The surface this nanobody covers is a mostly helical patch of an Asp23/Gls24 family envelope stress response protein from Bacillota, where small side chains lie among charged ones. Every structure and outcome here reflects a computed view of the interface, with no laboratory measurement behind it.

Target sequence: MAEYKQYITQIQENGSVMISEDVVATIVAHALSEVEGVGSLGIKPGVSIADFANKKNWGKGLKILIAEDNTLTIECGIMVCYGYSVVDVAKDVQAAVTASVESITGTKVESVSVNVCGIVHK

Starting nanobody: DVQLVESGGGLVQPGGSLRLSCAASGFTFSYFNMGWFRQAPGKEREFIGAIKYDGRRTYYAVSEKGRFTISRDNSKNTLYLQMNSLRPEDTAVYYCAASAVGSLRNFTESFVDYWGQGTLVTVSS

Computed backbone of the complex, before any changes:
């Protein structure tokens, strides 16, 4: 099946800026890693930012849809550290991902869905 | 375009109180953690404290315990700093800051996404 790569396309006076889904995925992975109480990206402990953002690993930890109007829908999976409120961590993830993507790319995030896939025990 | 506009600075006597406001526009205020910094003449800019995007938690620098209170009103896109028992040492330019960083402990200058222009507070007899 042919692979289609999604882009945020911004028309400017001197041309256009295209921001790939890979860049968006990297921003999301970094934002998740900085939220207090996030123990792991995705469904298993020890996943690196680069591995989580890699499109080969989407479907279990990350899904990004970039609409024709440049709005984004993001689904992401996390594991929460033991002792943290699952609901509060999920809300913090939604806020952090939305803020990071908007501030870095200048695009609107329509929604962020957070799947809490497990607990990381220390 | 993003703007953070501080107001409420001015001259106040020692022991007095002052409330600073920061009006935000051009970004989704309710998704950003917000914070206050200050810079006294001849000194480095120092962190005062920060508040979560939804207002449920605050984090203050150790040096500011008890005198300053940070709050926000997401319906008005405004951040506040209430300063009580002011001292001459509190004389500084006060800056509003916005950060997407997910932890308030990481609210440092390098992670600030948007800065205000500052408002001067002078504490003097």
């Amino acid at each position: 099946m042919a692979e289609y790569k999604q882009y945020i396309t911004q028309i400017q006076e001197n041309g256009s800026v295209m921001i790939s889904e890979d860049v968006v995925a990297t921003i999301v992975a970094h934002a998740l890693s900085e939220v207090e109480g996030v123990g792991s990206l995705g469904i298993k402990p020890g996943v690196s930012i680069a591995d989580f953002a890699n499109k080969k690993n989407w479907g279990k930890g990350l899904k990004i849809l970039i609409a024709e109007d440049n709005t984004l829908t993001i689904e992401c999976g996390i594991m929460v550290c033991y002792g943290y409120s699952v609901v509060d961590v999920a809300k913090d993830v939604q806020a952090a991902v939305t803020a990071s993507v908007e501030s870095i790319t200048g695009t609107k995030v329509e929604s962020v869905s957070v799947n809490v896939c497990g607990i990381v025990h220390k | 375009d993003v703007q953070l506009v501080e107001s409420g600075g001015g001259l106040v006597q020692p022991g007095g109180s002052l409330r600073l406001s920061c009006a935000a526009s051009g970004f989704t205020f309710s998704y950003f953690n917000m914070g206050w910094f200050r810079q006294a003449p001849g000194k480095e800019r120092e962190f005062i404290g920060a508040i979560k995007y939804d207002g449920r938690r605050t984090y203050y620098a150790v040096s500011e315990k008890g005198r300053f209170t940070i709050s926000r009103d997401n319906s008005k896109n405004t951040l506040y700093l209430q300063m009580n028992s002011l001292r001459p040492e509190d004389t500084a330019v006060y800056y509003c800051a916005a950060s997407a960083v997910g932890s308030l402990r990481n609210f440092t200058e390098s992670f600030v996404d948007y800065w205000g222009q500052g408002t001067l507070v002078t504490v003097s007899s």

Residues are numbered sequentially along each chain, not by an antibody scheme. Each mutant is made from, and compared with, the parent sequence, meaning the best design so far.

## Mutant 1: Y114N

Does Y114N, in the binder's CDR3, improve or worsen binding to the target?

It worsens predicted binding. Neither version settles into a reliable pose, so contacts cannot explain why, although asparagine offers much less packing surface than tyrosine. Tyr114 stays.

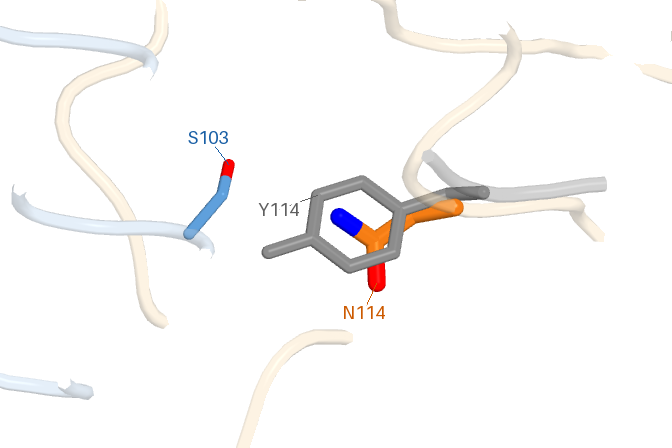
Y114N is shown with target Ser103, with the old side chain gray, the new one orange and the target blue. In every panel, a dashed line is a polar contact in that particular model; only those that persist from model to model count as bonds in the text.

## Mutant 2: F32Y

True or false: F32Y, in CDR1, makes the nanobody a weaker binder.

True, it is predicted to become weaker. The substitution adds only a hydroxyl, which may be awkward to accommodate, but both poses are too uncertain to tell. Phe32 is retained.

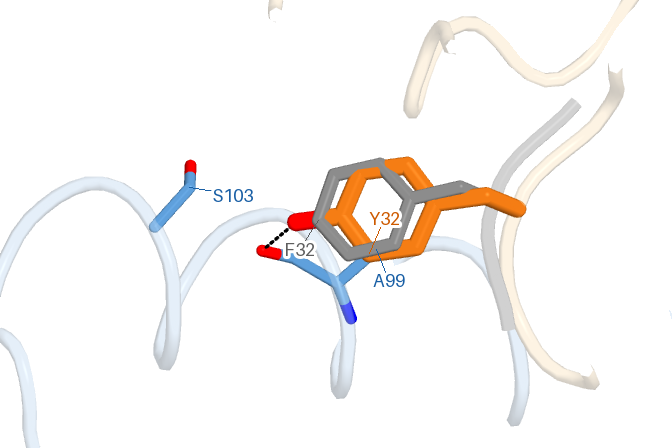
F32Y appears with target Ala99 and Ser103.

## Mutant 3: Y53D

What is your call on Y53D, in CDR2: keep, cut or indifferent?

Cut; modelled binding worsens. A large aromatic side chain becomes a short, negative one. With no dependable pose for either, the lost ring and the added charge are both possible causes.

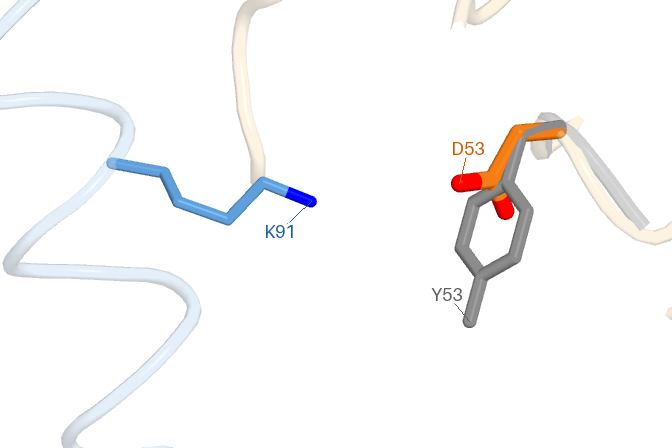
Y53D is drawn with target Lys91, the old binder laid onto the new pose.

## Mutant 4: Y53F+R56Y

Can you tell whether Y53F+R56Y, both in CDR2, improves or worsens binding?

The pair worsens computed binding and is dropped. The binder gives up a hydroxyl at position 53 and a positive charge at 56. Its placement is unresolved before and after, and neither substitution can be blamed alone.

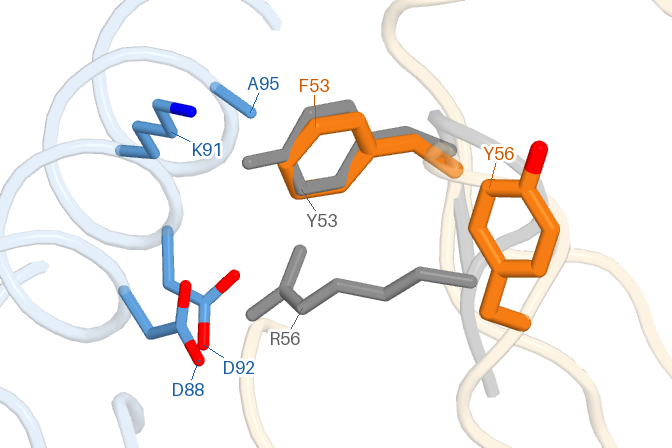
Y53F+R56Y is shown with target Asp88, Lys91, Asp92 and Ala95.

## Mutant 5: F32V

True or false: F32V, in CDR1, weakens binding.

True, weaker binding is predicted, so Phe32 remains. There are no trustworthy contacts to compare. Since both the smaller valine and the more polar tyrosine fare worse, this position may prefer a plain aromatic ring.

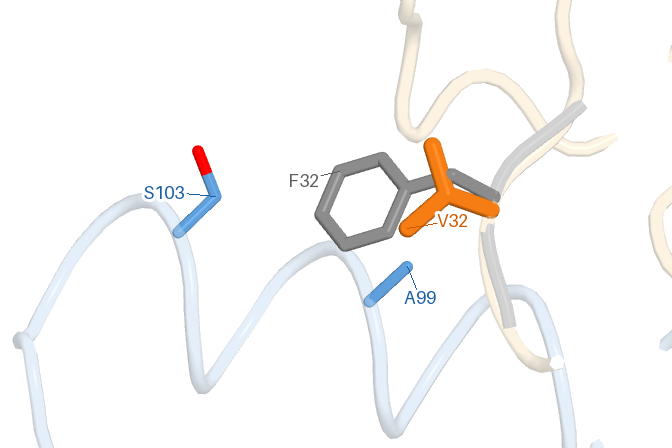
F32V is drawn with target Ala99 and Ser103.

## Mutant 6: Y31H

Keep, cut or indifferent: where does Y31H, in CDR1, belong?

Cut; binding is expected to worsen. Histidine brings a smaller, more polar ring, but neither version docks convincingly, which leaves the reason open.

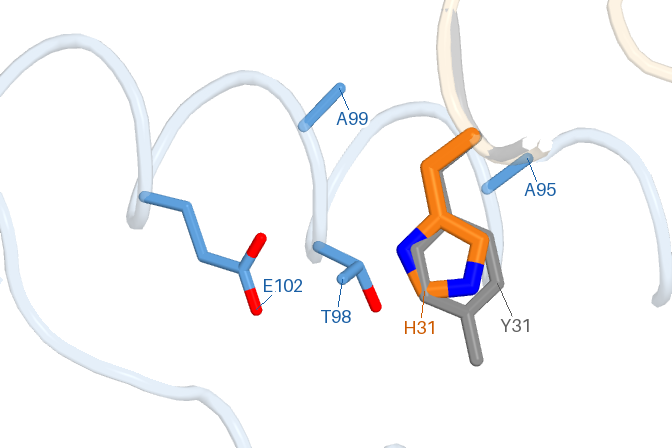
Y31H appears with target Ala95, Thr98, Ala99 and Glu102.

## Mutant 7: Y114G

Does Y114G, in CDR3, help or hurt binding?

It hurts predicted binding, and the parent sequence stands. Glycine removes the side chain and loosens the backbone. The poses are again uncertain, but together with Y114N, this suggests that the binder's Tyr114 ring is useful.

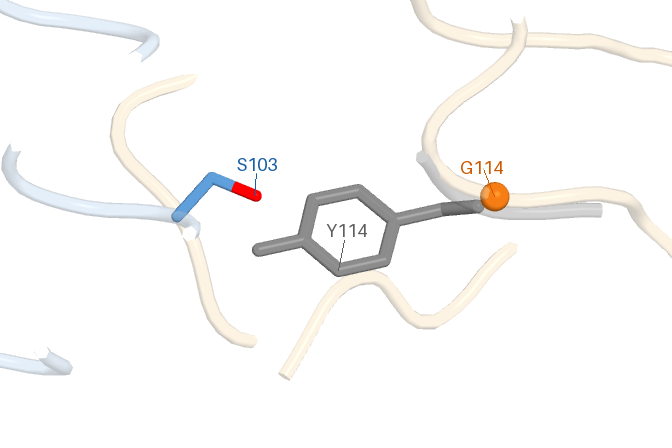
Y114G is shown with target Ser103.

## Mutant 8: G102I

True or false: G102I, in CDR3, makes a weaker binder.

True, computed binding weakens, and the mutant is set aside. A bulky, branched isoleucine might crowd the loop or the target, though neither design has a pose firm enough to confirm that.

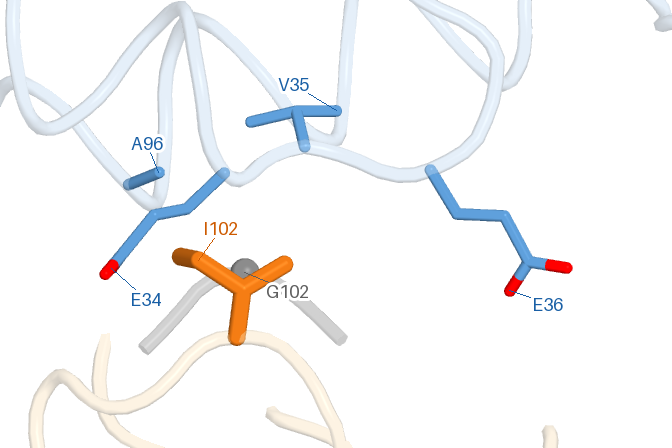
G102I is drawn with target Glu34, Val35, Glu36 and Ala96.

## Mutant 9: G102P

What is your call on G102P, in CDR3: keep, cut or indifferent?

Keep; predicted binding improves, and this mutant becomes the parent sequence. Where the glycine version has no settled placement, the binder now adopts a defined pose, with Pro102 resting against target Glu34, Val35 and Ala96.

Proline restricts the backbone and supplies a compact nonpolar ring. Because isoleucine fares worse here, the benefit probably comes from loop shape or snug fit more than from hydrophobicity alone.

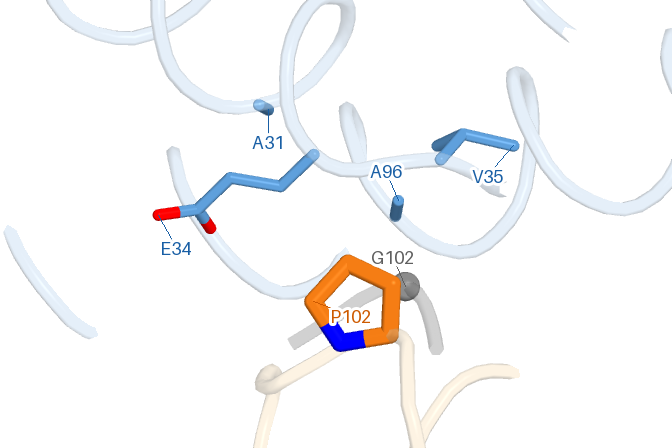
G102P appears with target Ala31, Glu34, Val35 and Ala96.

## Mutant 10: T28H+A100I

Does T28H+A100I, spanning CDR1 and CDR3, improve or worsen binding?

It greatly worsens modelled binding and is discarded. In the parent sequence, Thr28 hydrogen-bonds to target Glu102, and Ala100 nestles against target Ala99 and Ser100. The mutant can no longer be placed reliably. Histidine may disrupt the hydrogen bond, or isoleucine may be too large to lie against the helix; their effects cannot be separated.

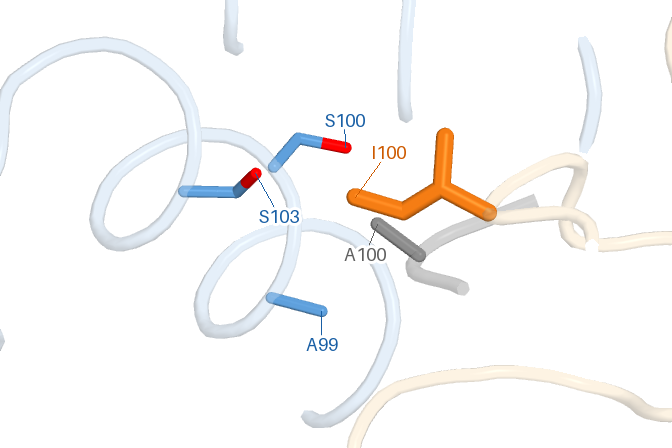
A100I is shown with target Ala99, Ser100 and Ser103.

## Mutant 11: F111R

True or false: F111R, in CDR3, weakens binding to the target.

False, predicted binding becomes much stronger, and F111R joins the parent sequence. The binder's Phe111 makes no consistent contact with the target, whereas Arg111 forms a salt bridge with target Glu34. A long, positive side chain appears to suit this spot because it can reach the carboxylate and complement its charge.

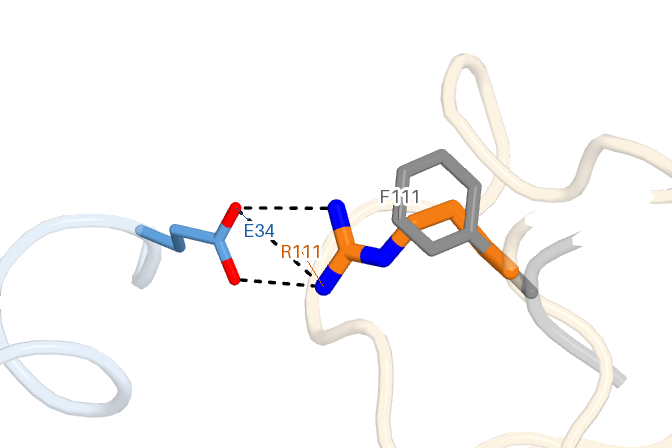
F111R is drawn with target Glu34.

## Mutant 12: Y31A+N106K

Keep, cut or indifferent: how would you judge Y31A+N106K, in CDR1 and CDR3?

Keep; computed binding improves, and both substitutions carry forward. The binder's Ala31 touches target Ala95 and Thr98, as Tyr31 does, and its Thr28 gains packing against Thr98. Binder position 106 has no lasting target contact as either asparagine or lysine.

A smaller residue may let CDR1 sit closer to the helix, while lysine could complement the target's acidity from a distance. Neither is tested alone, so the credit belongs to the pair.

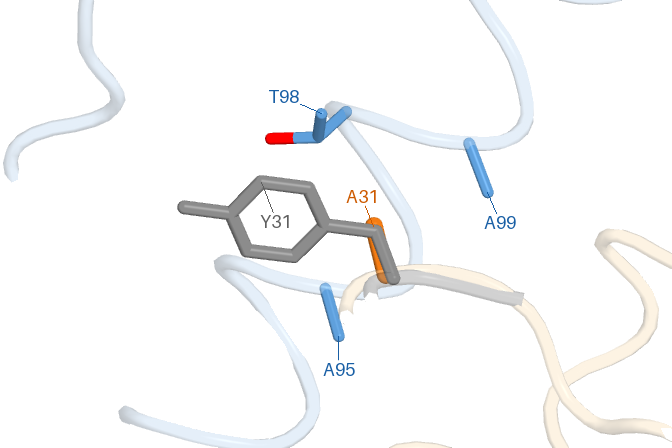
Y31A appears with target Ala95, Thr98 and Ala99.

## Mutant 13: Y53W+P102W

Can you tell whether Y53W+P102W, in CDR2 and CDR3, improves or worsens binding?

It sharply worsens predicted binding, so neither substitution is kept. Like Tyr53, the binder's Trp53 hydrogen-bonds to target Asp92 and lies against Asp92 and Ala95. It adds packing with target Lys91 but loses the hydrogen bonds to the backbone of Lys91 and Asp92. Binder Trp102 still meets target Glu34 and Val35 but trades Ala96 for Glu36.

Elsewhere, the binder loses Arg111's salt bridge to target Glu34, Ala100's contact with Ser100 and Tyr114's with Ser103. Its Asp54 also comes close to the like-charged target Asp92. Such scattered changes suggest that the added bulk shifts the whole binder.

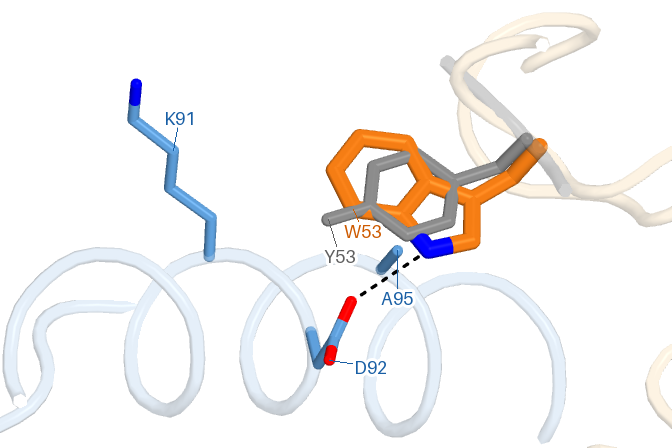
Y53W is shown with target Lys91, Asp92 and Ala95.

## Mutant 14: Y53H

True or false: Y53H, in CDR2, makes the nanobody a weaker binder.

False; modelled binding barely shifts, and the parent sequence keeps Tyr53. His53 preserves a hydrogen bond to target Asp92 and leans on Lys91 and Ala95, but lacks tyrosine's bonds to the target backbone. Meanwhile, binder Arg56 gains packing and a salt bridge with target Asp88, and binder Ala31 reaches target Ala99. These gains may offset the loss.

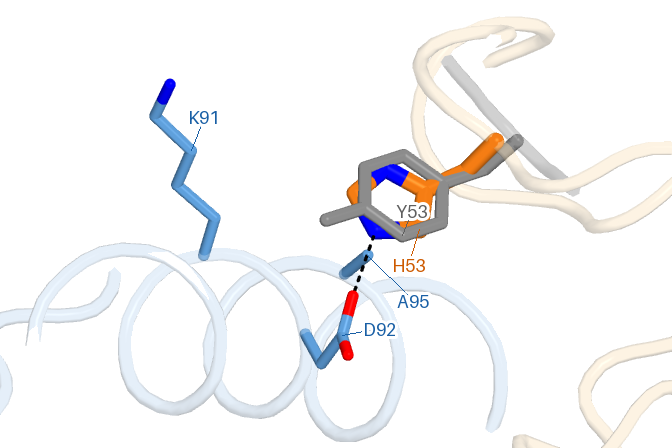
Y53H is drawn with target Lys91, Asp92 and Ala95.

## Mutant 15: A100M+P102L

What is your call on A100M+P102L, both in CDR3: keep, cut or indifferent?

Cut; binding is expected to be far worse. The parent sequence fits Ala100 against target Ala99 and Ser100, and Pro102 against target Glu34, Val35 and Ala96. With both enlarged, no credible pose emerges. Crowding or the loss of proline's rigidity could be responsible, and neither substitution is isolated.

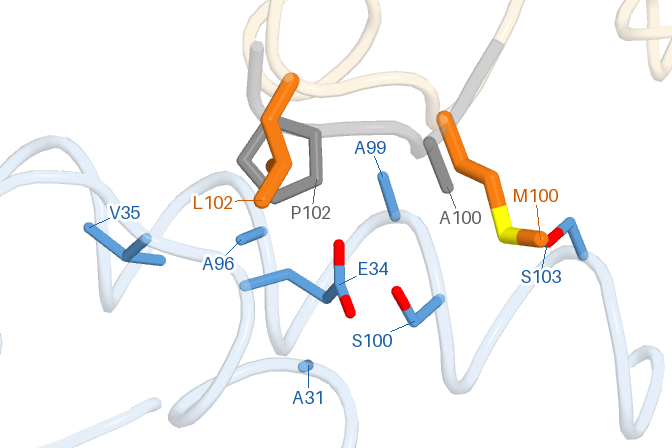
A100M+P102L appears with target Ala31, Glu34, Val35, Ala96, Ala99, Ser100 and Ser103.

## Mutant 16: D113L

Does D113L, in CDR3, improve or worsen binding?

It worsens predicted binding, so Asp113 stays. The aspartate sits against target Ser103, which leucine only grazes. The binder also loses Thr28's backbone hydrogen bond with target Glu102, Ala100's contact with Ser100 and Tyr114's with Ser103. A polar residue may suit the neighbouring serine better and help hold the loop in position.

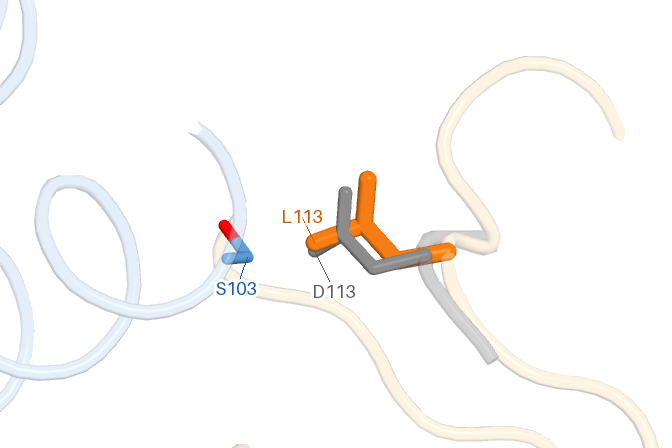
D113L is shown with target Ser103.

## The overall best design

The best design is mutant 12, which carries Y31A+G102P+N106K+F111R relative to the start. It is predicted to bind far better than the starting nanobody, with a confidently modelled interface.

Final sequence: DVQLVESGGGLVQPGGSLRLSCAASGFTFSAFNMGWFRQAPGKEREFIGAIKYDGRRTYYAVSEKGRFTISRDNSKNTLYLQMNSLRPEDTAVYYCAASAVPSLRKFTESRVDYWGQGTLVTVSS

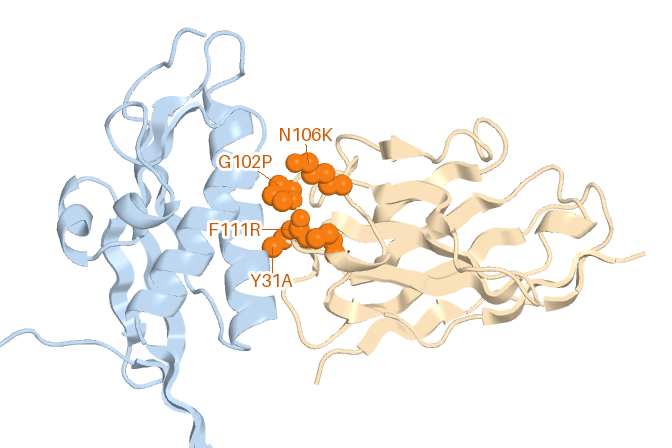
The whole final complex shows the target in pale blue and the binder in pale orange, with side chains that differ from the start as orange spheres.

## What this target wants from a binder

The predictions favor compact side chains against the target's alanine-rich helical surface. Proline suits binder position 102, beside target Val35 and Ala96. Alanine appears to suit binder positions 31 and 100, though that evidence comes from paired substitutions.

They also favor positive or hydrogen-bonding partners for the target's acids, most clearly binder Arg111 for Glu34. Binder Arg56 forms a salt bridge with target Asp92, and binder Thr28 hydrogen-bonds to Glu102. Position 53 seems to need a modestly sized ring that can hydrogen-bond to Asp92, with tyrosine and histidine about equal. Around target Ser103, the binder's aromatic Phe32 and Tyr114 and polar Asp113 outperform every replacement tried.

The modelled results argue against extra bulk at binder positions 100 and 102, a negative charge at 53, leucine at 113, and removing the rings at 32 or 114.